# Side-chain chemistry of a nanobody against a LytTR family regulator

The site on this LytTR family transcriptional regulator from *Bombilactobacillus apium* posed a mixed chemical problem. It combined an exposed strand, whose backbone needed hydrogen-bond partners, with hydrophobic side chains bordered by polar and charged ones. A nanobody had to meet both kinds of surface with the same set of loops. All structures and changes in binding described here were computed, and none was measured.

Target sequence: MAMTQFLFFETDNRQVQAHTQHEIYQTRLHLYELEQLLPRSFMCISKSTILNLNAIYGIEYTVSSTRITFQETAKQVYVSRKYYQQLRQYLTGGSSL

Starting nanobody: QVQLQESGGGLVQAGGSLRLSCAASGSIRVILNSGWYRQAPGKQRELLASIDNEGVAEYADSVKDRFTISRDNAKNTVYLQINSLKPEDTAVYYCNSGILDRSGWIKSYWGQGTQVTVSS

Backbone model:
């Protein structure tokens, strides 16, 4: 069954793009509108990015940010410092991510 | 082109029930979160229930014991069962869905609405 799994949504040149492992889809919806249309597993991780928490494959920590990687793709996104506490609360409340 | 169409409204006595349907048609790849709203004359449109593409539903407190949202992905249809109806439930009921079309665009769509009138 070919089910589309979005990894993240990211703003690019004033337009939001939806990313899967291999494809990119377009929308004119703003990130806040997309939050209303996406499952609760999707969380803003910066002013420009909504992350699918269920798609996280790896997490790499740096001094100023956190890098998120996904399975079977080189795509990656960064969690801004302002949003890191929100993500950390989710991660520490769940298992050993 | 994607379209949403509500149906199932009508005139019903207080205490009665209706089942509203929202059928999506057109070039659809994925239906995302869907919601049912209502708007009475002179009032703001209010969210009643939503359901995501995994089937997880949420309800407004005012209706959670009387209304049930569900979806049938094979028919691209979202339903709202509305029970124990009161005259206060009289309104136009609208559905809203986020949809990824086959052209690769995600957009939000609204139906034209279906009238529900509850007599005392």
């Amino acid at each position: 069954m070919a089910m589309t799994q979005f990894l993240f949504f990211e703003t690019d040149n004033r337009q939001v793009q939806a990313h899967t492992q291999h494809e990119i889809y377009q929308t004119r919806l703003h990130l806040y509108e997309l939050e209303q249309l996406l499952p609760r597993s999707f969380m803003c991780i910066s002013k420009s990015t909504i992350l699918n928490l269920n798609a996280i494959y790896g997490i790499e920590y740096t001094v100023s940010s956190t890098r998120i990687t996904f399975q079977e793709t080189a795509k990656q996104v960064y969690v801004s410092r302002k949003y890191y506490q929100q993500l950390r609360q989710y991660l520490t409340g769940g298992s050993s991510l | 082109q994607v379209q949403l169409q509500e149906s199932g409204g009508g005139l019903v006595q207080a205490g009665g029930s209706l089942r509203l349907s929202c059928a999506a048609s057109g070039s659809i790849r994925v239906i995302l979160n869907s919601g049912w709203y209502r708007q009475a004359p002179g009032k703001q449109r209010e969210l009643l229930a939503s359901i995501d593409n995994e089937g997880v539903a949420e309800y407004a407190d005012s209706v959670k014991d009387r209304f049930t949202i569900s979806r049938d992905n094979a028919k691209n249809t979202v339903y709202l069962q509305i029970n124990s109806l009161k005259p206060e439930d009289t309104a136009v009921y609208y559905c809203n869905s986020g949809i990824l079309d086959r052209s690769g665009w995600i957009k939000s769509y609204w139906g034209q609405g279906t009238q529900v009138t509850v007599s005392s």

Numbering is sequential along each chain and follows no antibody scheme. Every substitution was in the binder, and each variant was built on and compared with the incumbent, the best design up to that point.

## CDR3 at the strand and CDR2 near the proline

The first variant combined G98R and I106T in CDR3. Gly98 had grazed target Leu37, while Ile106 lay against target Phe6, Phe9 and Thr27 and made backbone hydrogen bonds to Gln26 and Thr27. The pair rendered the binder far less potent in the prediction. No reliable pose emerged, but both substitutions plausibly put polar groups against hydrophobic surface.

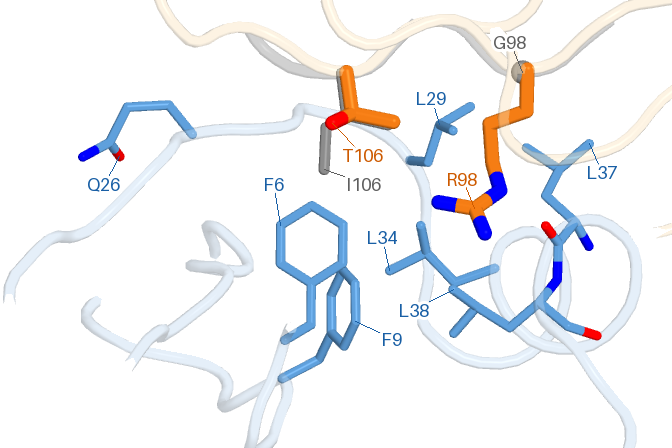
I106T and G98R on the earlier design's pose near target Phe6, Phe9 and Leu37, with old side chains gray, new ones orange and target residues blue. Dashes in these pictures mark polar contacts in a single prediction; the text follows the consensus of the predictions, so the two can differ.

E58W, S97G and I106F came next. Glu58 in CDR2 had formed a salt bridge with target Arg40, Ser97 had brushed target Leu37, and Ile106 sat on the strand. Per the model, the set probably lowered affinity sharply. The pose was uncertain, so crowding by the two new aromatic rings was only a guess.

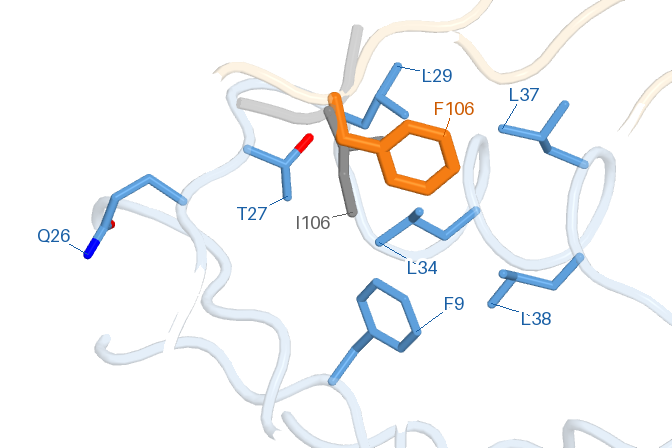
I106F near target Phe9, Gln26 and Thr27.

N53S and E58I changed two CDR2 residues, one skimming target Pro39 and the other paired with target Arg40. What came of them was an improvement in predicted binding, and this variant became the incumbent. Ser53 rested on target Met3, and Ile58 kept contact with Arg40 without a charge. The salt bridge was evidently dispensable, perhaps because water competes well for exposed charges.

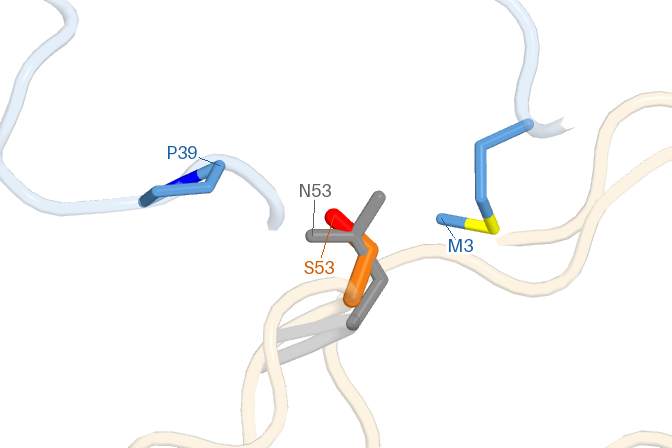
N53S with target Met3 and Pro39.

## Around the target's leucines

V30T, I58V and S108D replaced a CDR1 valine with no stable contact, the isoleucine on target Arg40, and a CDR3 serine at the edge of target Leu29 and Leu37. They left the binder much less potent in the model, with no dependable pose. A carboxylate beside two leucines may have been costly, since it would shed water without gaining a partner.

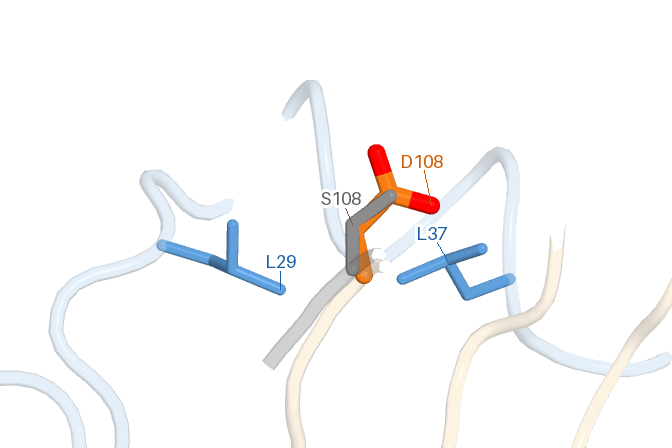
S108D on the earlier design's pose, beside target Leu29 and Leu37.

The next variant carried V30A, D52F and K107S. Val30 had no lasting contact, Asp52 lay on target Pro39, and Lys107 just reached target Leu29. Per the model, affinity probably fell. Ala30 met target Met1, Phe52 covered target Leu37, Leu38 and Pro39, Ser53 bonded to the target's Met3 backbone, and Ser107 stood free. However, binder Asn33 lost its hydrogen bonds to target Gln36 and Leu37, and Ile106 left target Phe9. Those losses may have outweighed the gains.

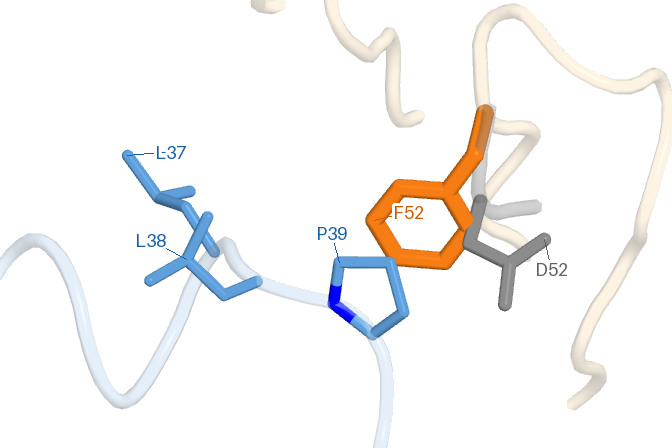
D52F with target Leu37, Leu38 and Pro39.

N33L and G98L placed two leucines near target Leu37. Asn33 in CDR1 had bonded to the target backbone at Gln36 and Leu37 and touched Leu37 and Leu38, whereas Gly98 hardly reached Leu37. The result was a steep decline in predicted binding. The complex could not be modelled with confidence, though the two leucines may have competed for one space.

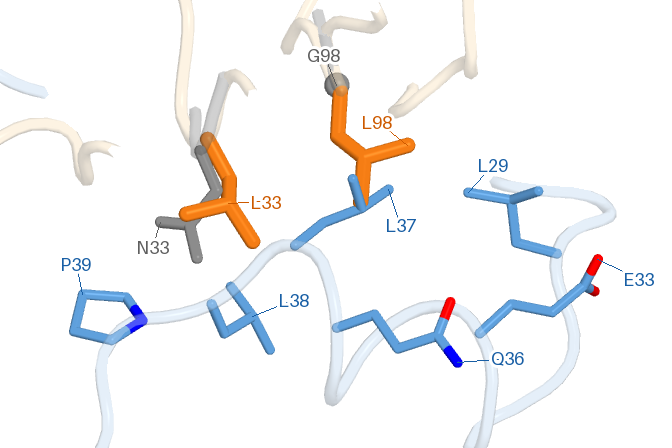
N33L and G98L on the earlier design's pose, near target Gln36, Leu37 and Leu38.

L32I and I58F altered a CDR1 residue that lightly touched target Phe6 and Leu37, along with the residue on target Arg40. They made the binder far less potent by prediction. With no trustworthy pose, the contacts offered no explanation.

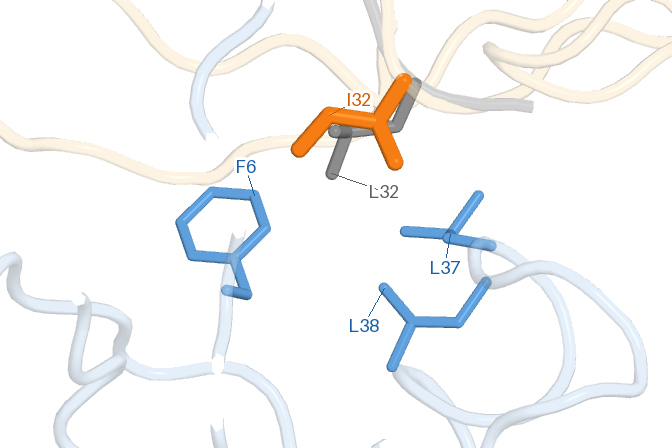
L32I on the earlier design's pose, near target Phe6, Leu37 and Leu38.

V30A was then paired with S108L. Val30 still lacked a steady partner, and Ser108 skirted target Leu29 and Leu37. Per the model, the pair probably boosted affinity, and both were carried forward. Ala30 grazed target Met1, and Leu108 touched the same two leucines only lightly. A nonpolar side chain may have suited that patch, but such faint contacts explained little.

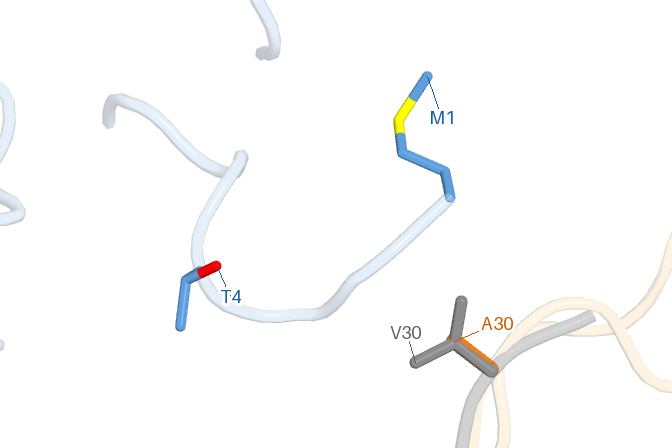
V30A with target Met1 and Thr4.

## Between the proline loop and the strand

D52Y, E54S and G104M replaced two CDR2 acids lying on target Pro39 and a CDR3 glycine whose backbone paired with target Gln26. Introducing them brought a large decline in predicted binding. No credible pose was found. Glycine allows backbone angles that methionine resists, so loop strain was one possible cause among several.

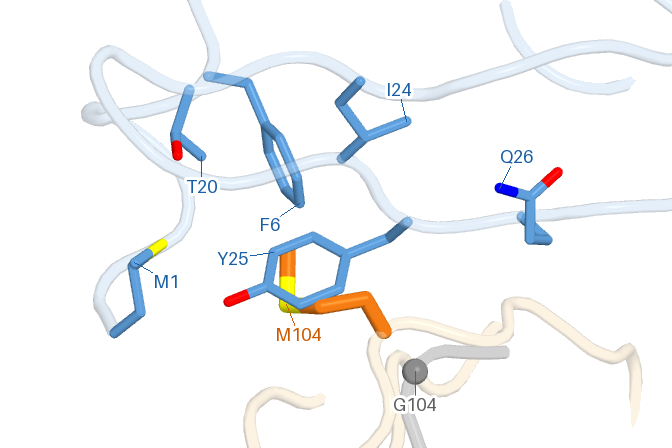
G104M on the earlier design's pose, near target Tyr25 and Gln26.

N33L and D52F appeared together, joined by V56N. Asn33 had held the target backbone at Gln36 and Leu37, Asp52 rested on target Pro39, and Val56 in CDR2 had no stable contact. The set rendered the binder more potent in the prediction and became the incumbent.

The pose shifted. Leu33 lay on target Leu37, Phe52 covered target Leu38 and Pro39, and Asn56 stayed free. Ser53 gained target Ala2 and a hydrogen bond to the Met3 backbone, and Leu108 settled on target Leu29. Glu54 left target Pro39, and Ile106 stopped packing against target Thr27. N33L and D52F had each been in a losing variant, so their value seemed to depend on context. Phe52 perhaps favored a pose in which Asn33 could not keep its bonds.

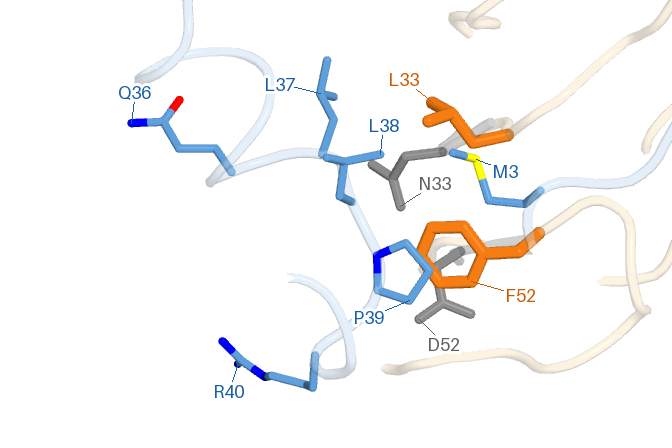
N33L and D52F with target Leu37, Leu38 and Pro39.

L33G, G98L and K107S followed. Leu33 had rested on target Leu37, while neither Gly98 nor Lys107 held a steady contact. Per the model, they probably raised affinity, and all three were kept. Gly33 and Ser107 had no stable partners, and Leu98 lightly touched target Leu29, Leu37 and Leu38. Since Leu98 had fared badly alongside Leu33, glycine may have made room for it, although other positions had also changed in between.

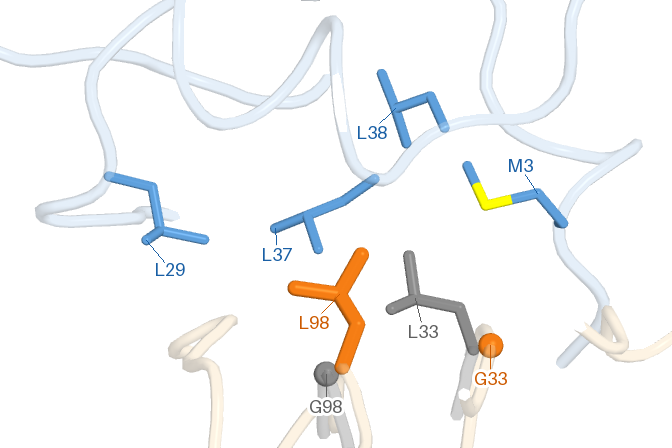
L33G and G98L with target Leu29, Leu37 and Leu38.

## The hydrophobic patch and the target's N-terminus

R29N, F52L and L98F altered all three loops. Binder Arg29 had lain against target Tyr25 and hydrogen-bonded to it, Phe52 spanned target Leu37, Leu38 and Pro39, and Leu98 skimmed the target's leucines. The outcome was a large decline in modelled binding. Asn29 lost Tyr25, and Leu52 kept only Pro39. Phe98 pressed on target Met3, Leu29, Leu34, Leu37 and Leu38, but this either failed to offset the losses or overfilled the space.

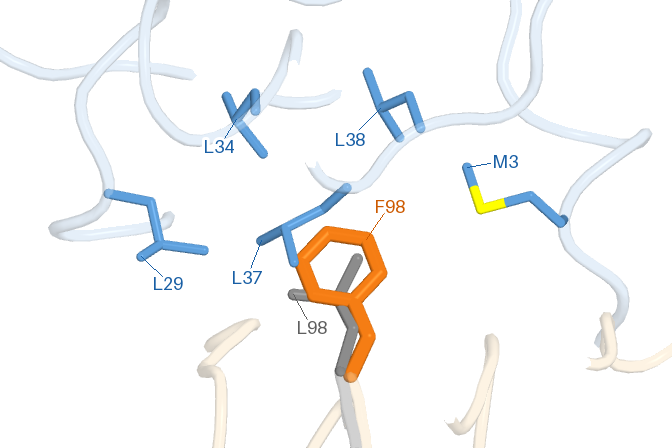
L98F among target Met3, Leu29, Leu34, Leu37 and Leu38.

F52M and L108M put methionine in place of the ring over target Leu37, Leu38 and Pro39 and of the leucine on target Leu29 and Leu37. They rendered the binder less potent, as computed. Met52 retained only Pro39 and Met108 only Leu37. Binder Leu32 gained target Met3, but Ile106 lost target Tyr25. The flexible chains apparently covered the patch less well than the ring and the branched leucine.

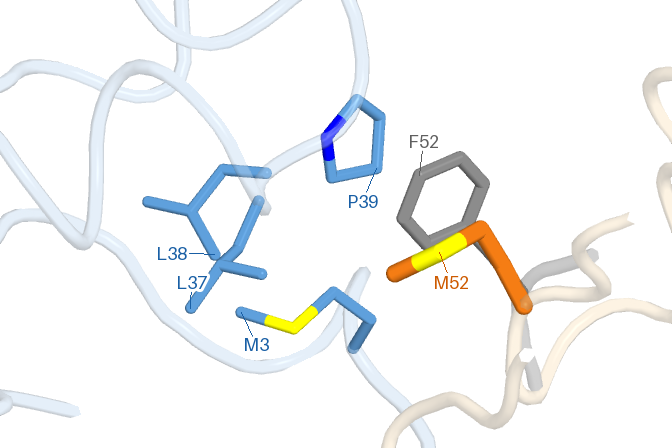
F52M with target Leu37, Leu38 and Pro39.

S53G, E54R and L98M came next. Ser53 had touched target Ala2 and bonded to the Met3 backbone, Glu54 had bonded to target Thr4, and Leu98 only brushed the leucines. Per the model, affinity probably dropped. Gly53 and Arg54 had no steady contacts, while Met98 packed against target Leu29, Leu34, Leu37 and Leu38. Ile106 traded its hydrogen bond to target Thr27 for one to Arg28 and packed on Thr27, and Ser107 also bonded to Arg28. Releasing the target's N-terminus likely cost more than these contacts returned.

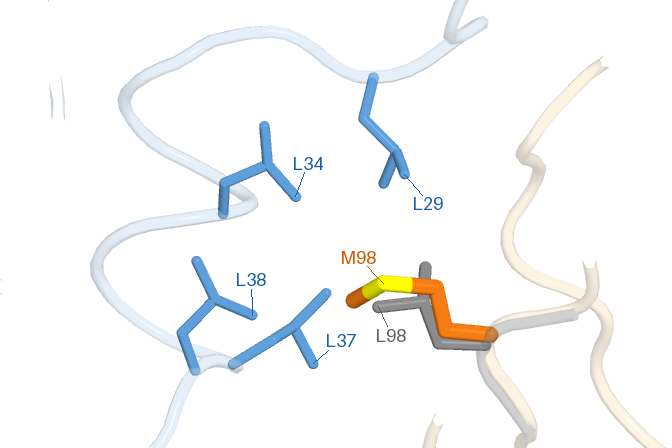
L98M with target Leu29, Leu34, Leu37 and Leu38.

E54F and G104Y replaced the glutamate bonded to target Thr4 and the glycine paired with target Gln26. Their introduction gave a decline in predicted binding. Phe54 touched Thr4 but could not hydrogen-bond to it. Tyr104 kept the backbone pairing and lay on target Tyr25, which binder Arg29 lost altogether. The new ring may simply have displaced a better partner.

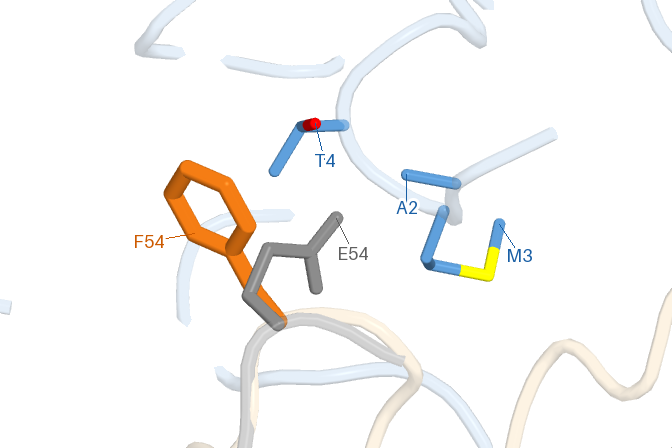
E54F with target Ala2, Met3 and Thr4.

E54D shortened the acid bonded to target Thr4, and S107G trimmed a serine with no stable contact. The pair left the binder neither more nor less potent in the model, and the incumbent stayed. Asp54 only grazed Thr4, and Gly107 brushed target Leu29. The Thr4 hydrogen bond therefore seemed a modest contributor, unless Gly107 compensated for its loss.

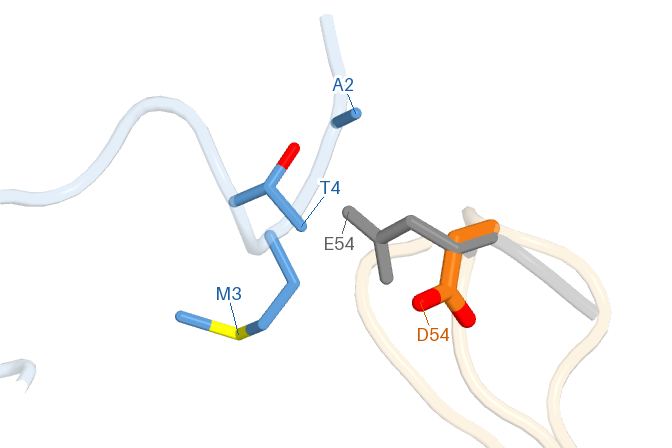
E54D with target Ala2, Met3 and Thr4.

## The strand edge and neighboring aromatics

G104Y and I106R changed both residues paired with the backbone of target Gln26. Ile106 had also bonded to target Thr27 and lain against Phe6 and Tyr25. Per the model, affinity probably fell steeply. The binder took a different pose, in which Tyr104 had no steady contact and Arg106 bonded to the backbone of target Arg28, touched His30 and formed a salt bridge with Glu33. The charge appeared to have found polar partners at the expense of the strand pairing.

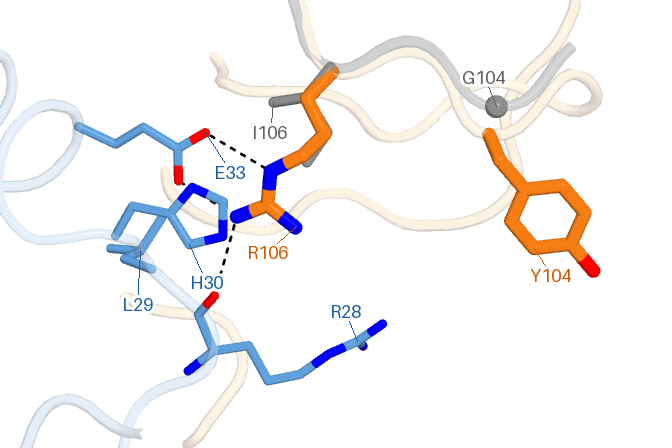
I106R and G104Y near target Arg28, His30 and Glu33, with the old binder laid onto the new pose.

N96G, L100F and I106L all lay in CDR3. Asn96 had skimmed target Leu37, Leu100 rested on target Tyr25, and Ile106 held the strand beside target Phe6 and Tyr25. What followed was a large decline in computed binding. Gly96 lost contact, and Phe100 touched target Met1 and Tyr25. Leu106 kept its backbone bonds but packed on target Phe9 instead, and binder Leu32 gained target Met3. Arg29 no longer lay against Tyr25, and Gly104 lost its bond to target Gln26, suggesting that the altered shapes disturbed the loop's fit.

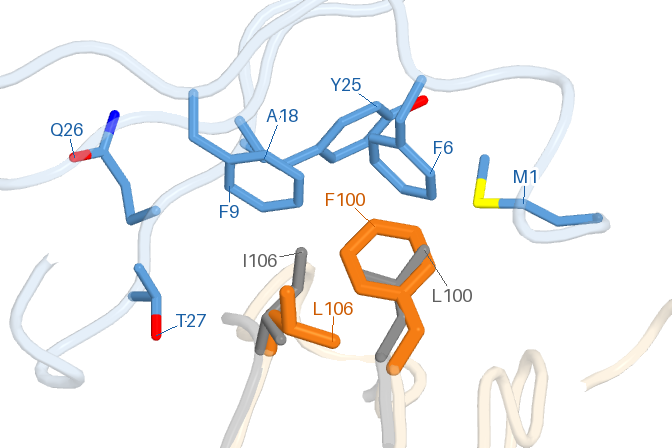
I106L and L100F with target Phe6, Phe9, Tyr25 and Gln26.

A30P, L32H and F52Y replaced the residues on target Met1, on target Phe6 and across target Leu37, Leu38 and Pro39, respectively. They rendered the binder far less potent in the prediction. Pro30 lost contact, His32 touched target Met3 instead, and Tyr52 missed Leu37. Binder Arg29 also lost target Tyr25, and Ser53 lost target Ala2. Proline may have distorted CDR1, and the two more polar rings may have suited their hydrophobic neighbors poorly.

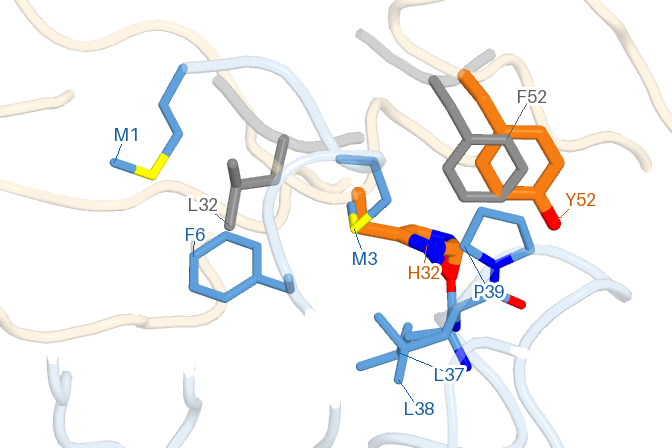
F52Y and L32H with target Met3, Phe6, Leu37 and Pro39.

## What the predictions favored

The best design was the incumbent established by L33G, G98L and K107S, which also carried V30A, D52F, N53S, V56N, E58I and S108L. Its predicted binding was far better than that of the starting nanobody, and its interface was modelled with confidence.

Best design: QVQLQESGGGLVQAGGSLRLSCAASGSIRAILGSGWYRQAPGKQRELLASIFSEGNAIYADSVKDRFTISRDNAKNTVYLQINSLKPEDTAVYYCNSLILDRSGWISLYWGQGTQVTVSS

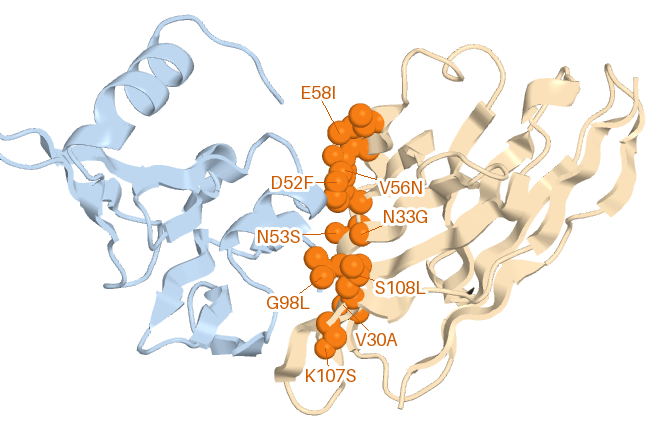
The whole complex, with the target pale blue, the binder pale orange and side chains that differ from the start as orange spheres.

Because substitutions came in groups, each positional preference was an inference. At the strand, the predictions favored binder Gly104 and Ile106 pairing with target Gln26, with Ile106 also bonding to Thr27 and packing against Phe6 and Tyr25. Every variant that replaced either residue fared worse. Trp105, never varied, lay across target Gln15, Gln26, Thr27 and Arg28. Target Tyr25 was best served by binder Leu100 and the long, hydrogen-bonding Arg29.

On the hydrophobic patch, the predictions favored Phe52 over target Leu37, Leu38 and Pro39, Leu108 against target Leu29 and Leu37, and Leu98 accompanied by glycine at binder position 33. Near the N-terminus, they favored Ala30 on target Met1, Leu32 on target Phe6 and a small polar Ser53 at the Met3 backbone. Either acid served at binder position 54.

Variants predicted to bind less well included those that put charge at binder positions 98, 106 or 108, crowded Arg29 off target Tyr25, or replaced Phe52 with leucine, methionine or tyrosine. Extra contacts at position 98 did not rescue variants that gave up contacts elsewhere. The predictions favored keeping the strand, the hydrophobic patch and the N-terminus engaged together.